Interviewer: What is the target, and where does the binder sit?

Designer: It is a Mut7-C RNAse domain-containing protein from Sulfolobaceae, possibly just one domain. The site spans strands, loops and a largely hydrophobic patch on neighbouring helices. All structures and binding changes here are computed predictions, not measurements.

Interviewer: The target sequence is: MRTMLTQKFVVDSMLGKIARWLRIMGYDTLYSNDFEDWKILKIAETQKRIIITRDRGIYYRSLKRGLNCILLSPDSNIIQDLAFIALRSKIDLSVNINATRCPQCNSVLSKLSESMWLCPKCKKEYWKGRHWRTIEEIIIKANSELVKLETKNDSRGTGTDTGVKRRDRTVTNRNS

The starting 64-residue minibinder is: QPSFEDDEEERREMMEEILRIIKEYERSDPNGENAEIIRRLKRIYKRVEDGEFAISMFEALQQQ

Co-folded model of the target and the binder:
Amino acid sequence: MRTMLTQKFVVDSMLGKIARWLRIMGYDTLYSNDFEDWKILKIAETQKRIIITRDRGIYYRSLKRGLNCILLSPDSNIIQDLAFIALRSKIDLSVNINATRCPQCNSVLSKLSESMWLCPKCKKEYWKGRHWRTIEEIIIKANSELVKLETKNDSRGTGTDTGVKRRDRTVTNRNS
Amino acid sequence: QPSFEDDEEERREMMEEILRIIKEYERSDPNGENAEIIRRLKRIYKRVEDGEFAISMFEALQQQ
């Protein structure tokens, strides 16, 4: 049985959309547009949360403190961001309608039906709606991007460690 | 053409689902314990009927 230890985040004040996506995927994600850098670092340290930021200053300060921090590219889109977060944090990119969180306030949503939720804290109602397909498509695209990132990281070792070197060594021995 | 009719159809589907949920809570309420959630669902129904409540999960992702 795998225990996934990284499912809690604190997100840079500029990254509200990322926080909302993580919340609907069920991950406990702290975010406020008022969080200053020191607050993000304090929250991450005291609550054992992964920091998500585009700010190099926060990133380097987190490294000095031994904190887990994901530094996003300044030019990436939501699909690329979600895939990179999943690569680094090992979360699943999926939505379980029985275990989603309020995009507004992070509370676990009460499921009223297969198509409707209520946030018990902020009292907002959410409807699955016709655009749920768009959410699913974005999740699918993010999973495809994640596979590309994993393949890019891993493919070097498979091709260079084994028999290919011996065949290439034969070719290069003609130099000697 | 398709967007206005699609929005109206989605509103009607939402209203029908809320009514179905209300009926389920009314049917499973032997002690009246569901009165508050039923009252809330009726208010939600009225807001949707009036056009004030139309937040899909996708819209919530796009806001703020």
């Amino acid at each position: 049985m795998r225990t996934m230890l990284t499912q809690k985040f604190v997100v840079d004040s500029m990254l509200g959309k990322i926080a909302r996506w993580l919340r609907i995927m069920g991950y406990d994600t702290l975010y406020s547009n008022d969080f200053e850098d020191w607050k993000i670092l304090k929250i991450a340290e005291t609550q054992k949360r992964i920091i998500i930021t585009r700010d190099r200053g926060i990133y380097y300060r987190s490294l000095k403190r031994g904190l887990n921090c994901i530094l996003l590219s300044p030019d990436s889109n939501i699909i690329q961001d979600l895939a990179f977060i999943a690569l680094r944090s090992k979360i699943d990119l999926s939505v379980n309608i029985n275990a989603t969180r309020c995009p507004q306030c992070n509370s676990v949503l009460s499921k009223l039906s297969e198509s409707m939720w209520l946030c018990p804290k902020c009292k907002k109602e959410y409807w699955k709606g016709r655009h749920w397909r768009t959410i699913e498509e974005i999740i699918i695209k993010a999973n495809s991007e994640l596979v590309k990132l994993e393949t890019k990281n891993d493919s070097r070792g498979t091709g260079t460690d084994t028999g290919v070197k011996r065949r290439d060594r034969t070719v290069t021995n003609r130099n000697s | 053409q398709p967007s206005f009719e699609d929005d109206e159809e989605e509103r009607r589907e939402m209203m029908e689902e809320i009514l179905r949920i209300i009926k389920e809570y009314e049917r499973s309420d032997p002690n009246g314990e569901n009165a508050e959630i039923i009252r809330r669902l009726k208010r939600i129904y009225k807001r949707v009927e009036d056009g004030e409540f139309a937040i899909s999960m996708f819209e919530a992702l796009q806001q703020q």

Does it bind better with E10L+E13A+F58N?

Designer: No, it is predicted to bind worse, with no reliable pose. Binder E10 loses the charge that pairs with target R130, and F58 the ring that lies against target H131, T134 and I135. Either loss could matter; binder E13 only grazes the target.

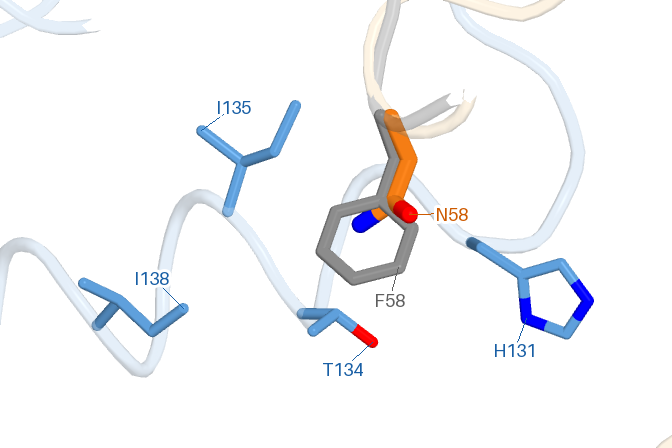
F58N near target H131, T134 and I135, with the old side chain gray, the new orange and target residues blue. In every panel, a dashed line is a polar contact in that particular model; the text counts only contacts that most of the models share.

Interviewer: How should L41W rank against the running best, still the starting design?

Designer: About level, by prediction. The tryptophan on helix 2 reaches target L112 and M116, but binder R40 loses its salt bridge to target E125, perhaps cancelling the gain.

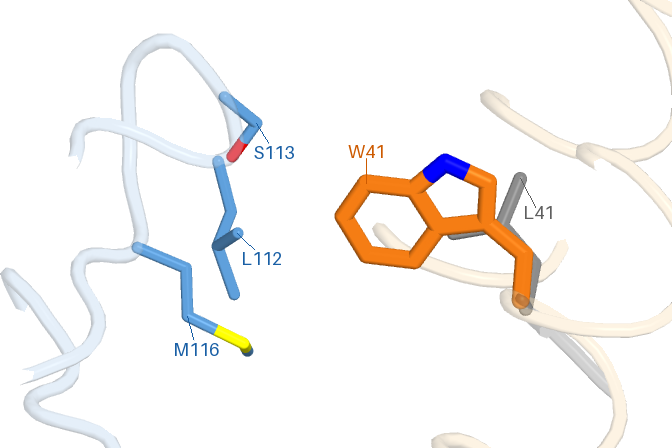
L41W near target L112 and M116, with the old binder overlaid on the new pose.

Interviewer: Would R40W+I44N+L61F change binding?

Designer: Yes, it is expected to weaken. Originally, binder R40 and I44 meet target E125, while L61 nestles among target R20, W21, I24 and I135. The variant cannot be placed with confidence, so the cause stays open.

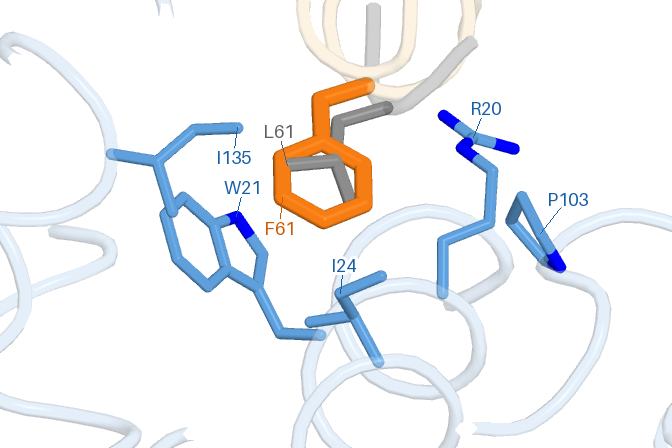
L61F beside target R20, W21, I24 and I135.

Interviewer: Say whether D6E+I37L+R40H hurts or helps.

Designer: It helps greatly in the model and becomes the running best. On helix 2, H40 gives up the salt bridge to target E125 and hydrogen-bonds to the backbone of target K123. Binder E6 and L37 make only glancing contact, while E10 gains packing against target W127. No single substitution can take the credit.

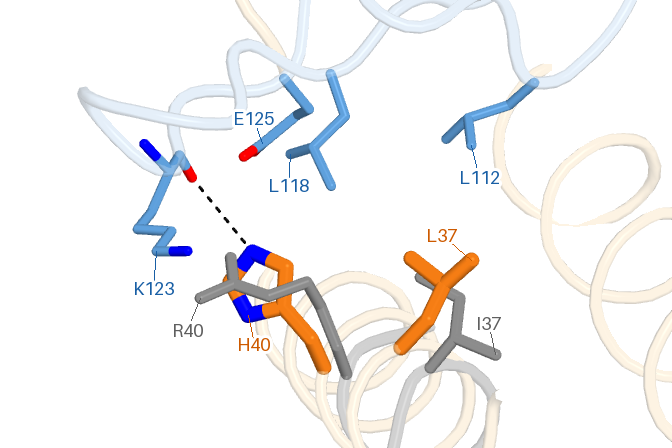
R40H and I37L near target L112, L118, K123 and E125.

Interviewer: Does that design bind better with E10D+I21A+L61Y?

Designer: No, predicted binding is far worse. Binder D10 keeps only the salt bridge to target R130, A21 no longer reaches target M116, and Y61 loses target W21 and I135. Separate parts of the interface thin out together.

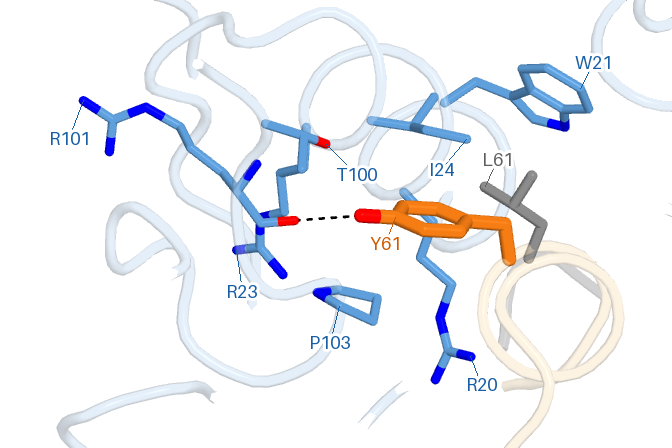
L61Y near target R20, W21 and I24.

Interviewer: Where does E10D alone rank?

Designer: Far below the running best, as computed. Aspartate still pairs with target R130 but loses the packing and hydrogen bonds to target W127 and the R130 backbone. Being one carbon shorter, it seems to supply the charge without the reach in this setting.

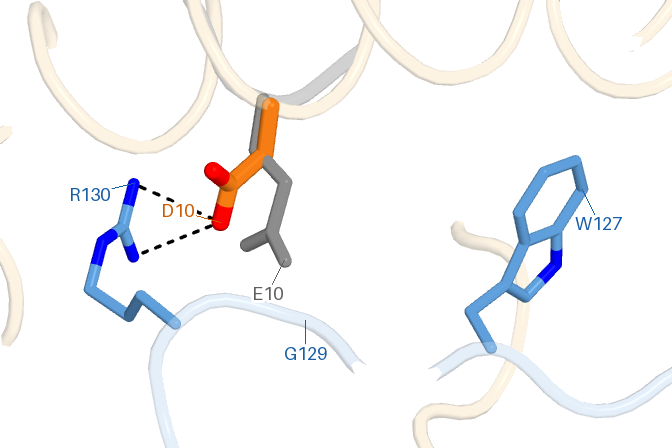
E10D beside target W127, G129 and R130.

Interviewer: Would D7L+E10D+A54P bind any differently?

Designer: Yes, more weakly in the prediction. Binder D10 again retains just its salt bridge, and L7 cannot form the one D7 makes with target R130. Binder P54 rests against target E125, as alanine does.

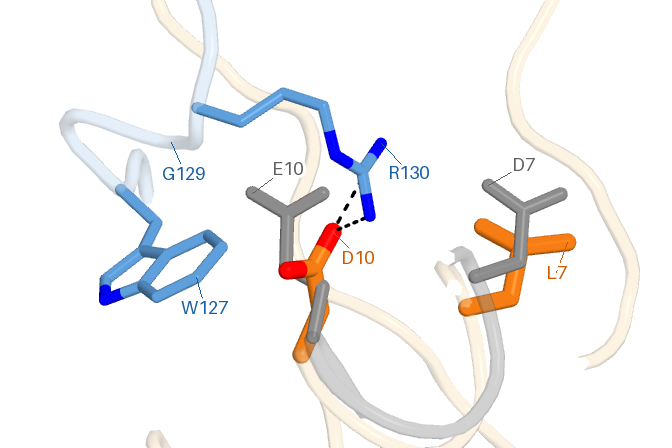
E10D and D7L near target W127 and R130.

Interviewer: Does I21V hurt or help?

Designer: It hurts predicted binding. The isoleucine on helix 1 fits against target L112, S113 and M116. Valine only brushes the first two, suggesting that it is too short to fill the space.

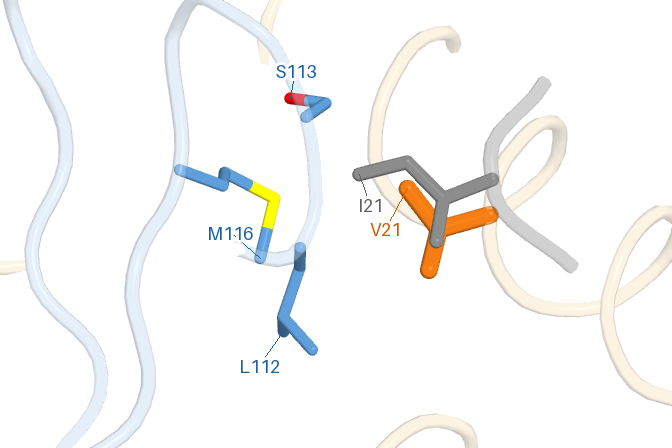
I21V facing target L112, S113 and M116.

Interviewer: Is binding better with E10R?

Designer: No, it is modelled as worse. Arginine puts a positive charge near target R130, and the salt bridges from binder positions 7 and 10 both vanish. New packing elsewhere apparently cannot compensate.

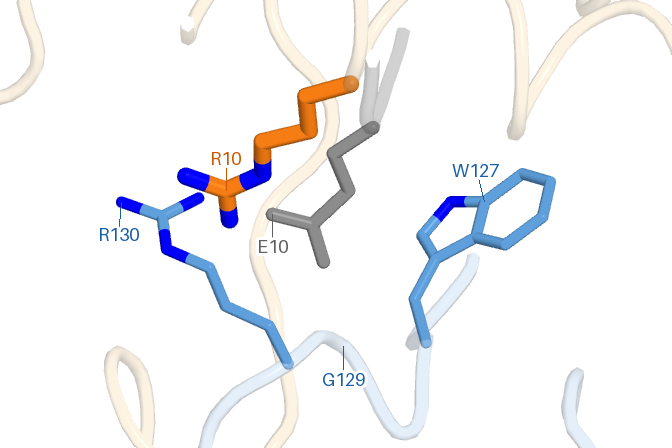
E10R beside target W127, G129 and R130.

Interviewer: How should E10D+M14I+M57F rank?

Designer: Below the running best, by prediction. Binder D10 sheds glutamate's hydrogen bonds, while I14 stays against target W127. On helix 3, F57 gains target L109 but loses P103 and I135. E10D, harmful alone here, could account for the drop.

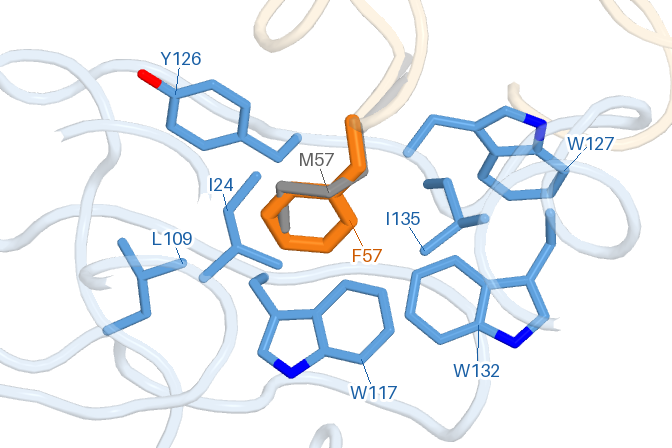
M57F among target I24, L109, W117, Y126 and W132.

Interviewer: Would M14I+A54P+I55M alter binding?

Designer: Yes, it is predicted to bind more strongly and becomes the running best. In the binder's loop, P54 touches target W127 as well as E125, and M55 keeps the backbone hydrogen bond to W127. Binder I14 still meets that tryptophan, and Y25 gains target L112. Proline may steady the loop, but its effect is not isolated.

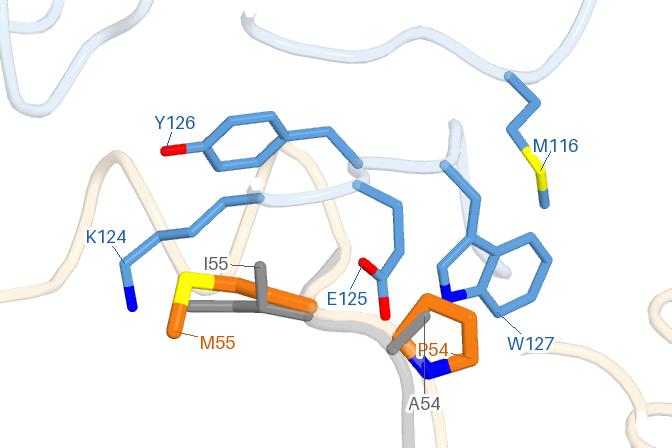
I55M and A54P along target E125, Y126 and W127.

Interviewer: Say whether D7Y+H40F+M57F hurts or helps.

Designer: Neither, in the model. Binder Y7 drops the salt bridge to target R130, and F40 the hydrogen bond to target K123. Binder F57 adds target L109 to its largely aromatic surroundings, possibly offsetting those losses.

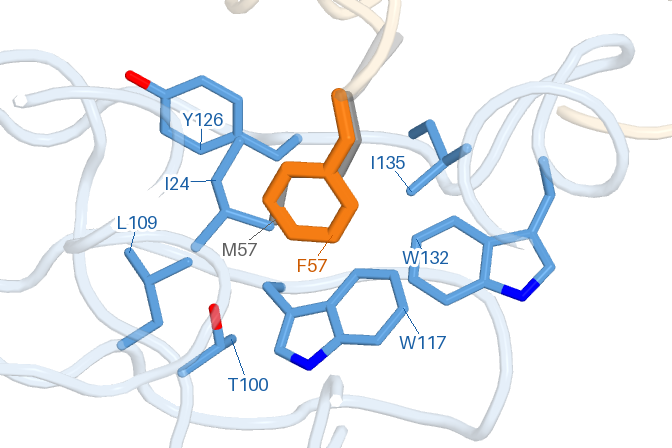
M57F surrounded by target L109, W117, Y126 and W132.

Interviewer: Does the binder do better with E10D+M57F+F58Y?

Designer: No, predicted binding is about the same. Binder F57 again reaches target L109, and Y58 keeps phenylalanine's partners. In this running best, E10 already lacks its hydrogen bonds, and D10 gains packing against target W127, so shortening it may cost less.

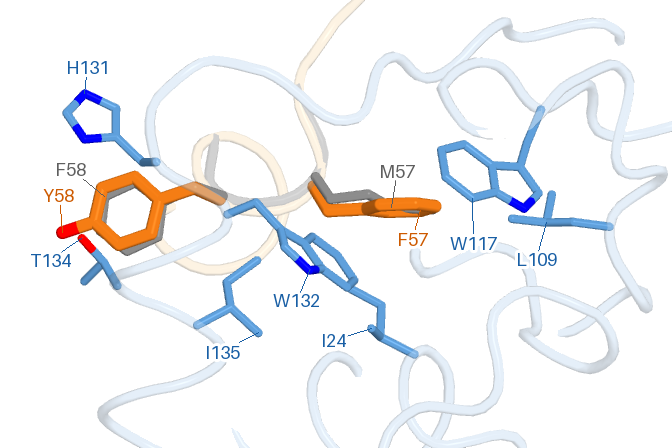
M57F and F58Y near target L109, H131, W132 and I135.

Interviewer: Where does D7L alone rank?

Designer: Level with the running best, as computed. Its salt bridge to target R130 disappears, so that pairing looks dispensable while binder E10 holds the same arginine.

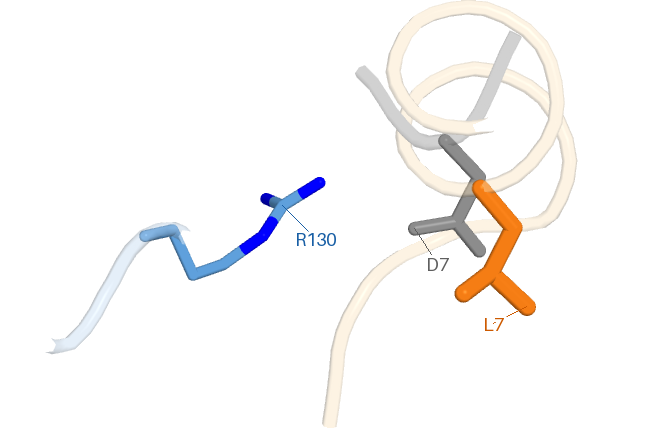
D7L near target R130.

Interviewer: Would D7L+E10D+F58W bind any differently?

Designer: No, essentially no change is expected. Binder L7 leaves the interface, D10 meets target W127 and R130, and the larger W58 extends to target I138. Position 58 seems to have room for a bigger ring.

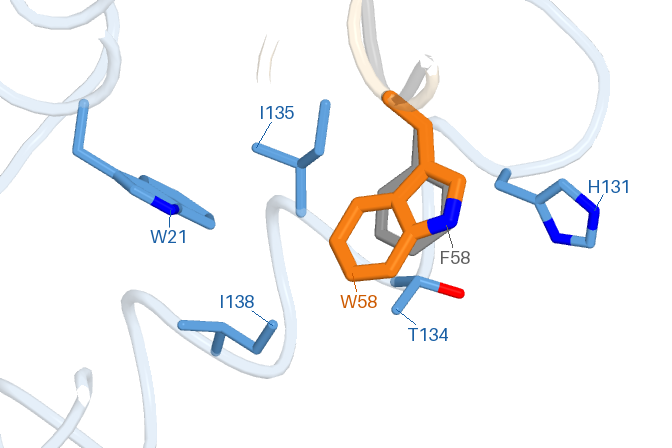
F58W against target H131, T134, I135 and I138.

Interviewer: Does I21R hurt or help?

Designer: It hurts, by prediction. Arginine hydrogen-bonds to the backbone of target L112 but gives up packing against L112 and M116, and several contacts elsewhere go too. This patch appears to prefer a hydrophobic partner.

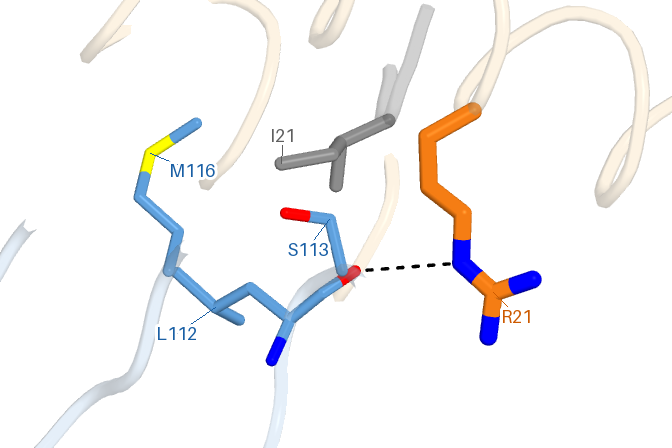
I21R facing target L112, S113 and M116.

Interviewer: Is binding better with L41Y+M57N+A60Y?

Designer: No, it is predicted to be far worse, and no dependable pose emerges. Polar N57 probably suits the pocket of target I24, W117, Y126 and W132 poorly, and binder Y60 may crowd target P103. Neither effect can be separated from L41Y.

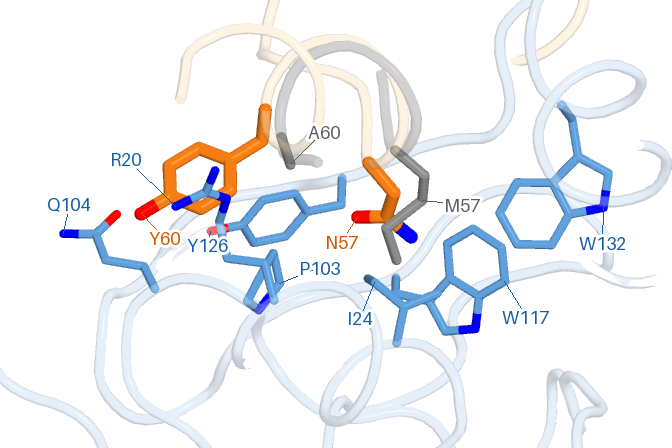
M57N and A60Y near target P103, W117, Y126 and W132.

Interviewer: How should I44L rank?

Designer: Above the running best in predicted binding, so it is kept. Leucine lies against target E125 just as isoleucine does, while binder H40 switches its hydrogen bond from target K123 to E125. Leucine also tends to suit helices better, but the contacts do not clearly explain the gain.

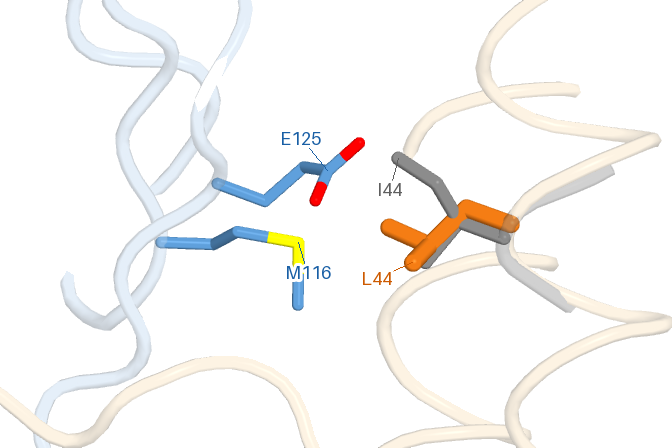
I44L beside target M116 and E125.

Interviewer: Which design is best overall?

Designer: The one carrying D6E+M14I+I37L+R40H+I44L+A54P+I55M. It is predicted to bind far better than the start, with a confidently modelled interface.

Its sequence is: QPSFEEDEEERREIMEEILRIIKEYERSDPNGENAELIRHLKRLYKRVEDGEFPMSMFEALQQQ

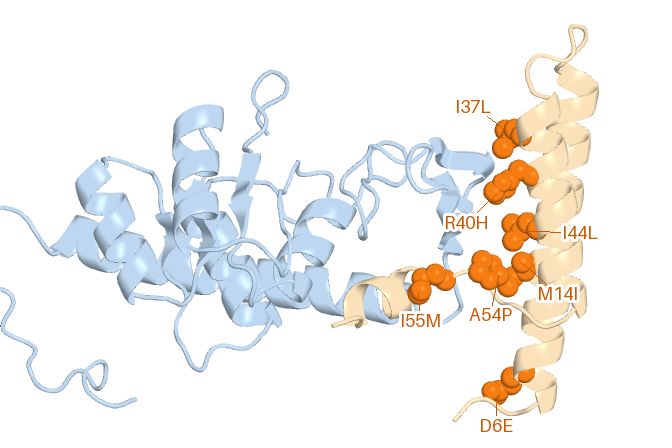
The whole final complex, target pale blue and binder pale orange, with side chains that differ from the start as orange spheres.

Interviewer: What does this target want from a binder?

Designer: The predictions favor an interface centred on target W127, with binder positions 55 and 57 hydrogen-bonded to its backbone and I14, E17 and P54 packed around it. On helix 1, they favor glutamate at 10 to reach target W127 and R130, and isoleucine at 21 to cover target L112 and M116. On helix 2, they favor leucine at 44, with H40 and R47 as polar partners for target E125. Helix 3 fares well with methionine or phenylalanine at 57, an aromatic ring at 58 and leucine at 61, though that evidence comes from combined substitutions.

They disfavor valine or arginine at binder position 21 and arginine at 10, where aspartate is tolerated only in some combinations. Asparagine at 57 or 58 and aromatic rings at 60 or 61 appear only in designs predicted to bind worse, so they are best treated as risks.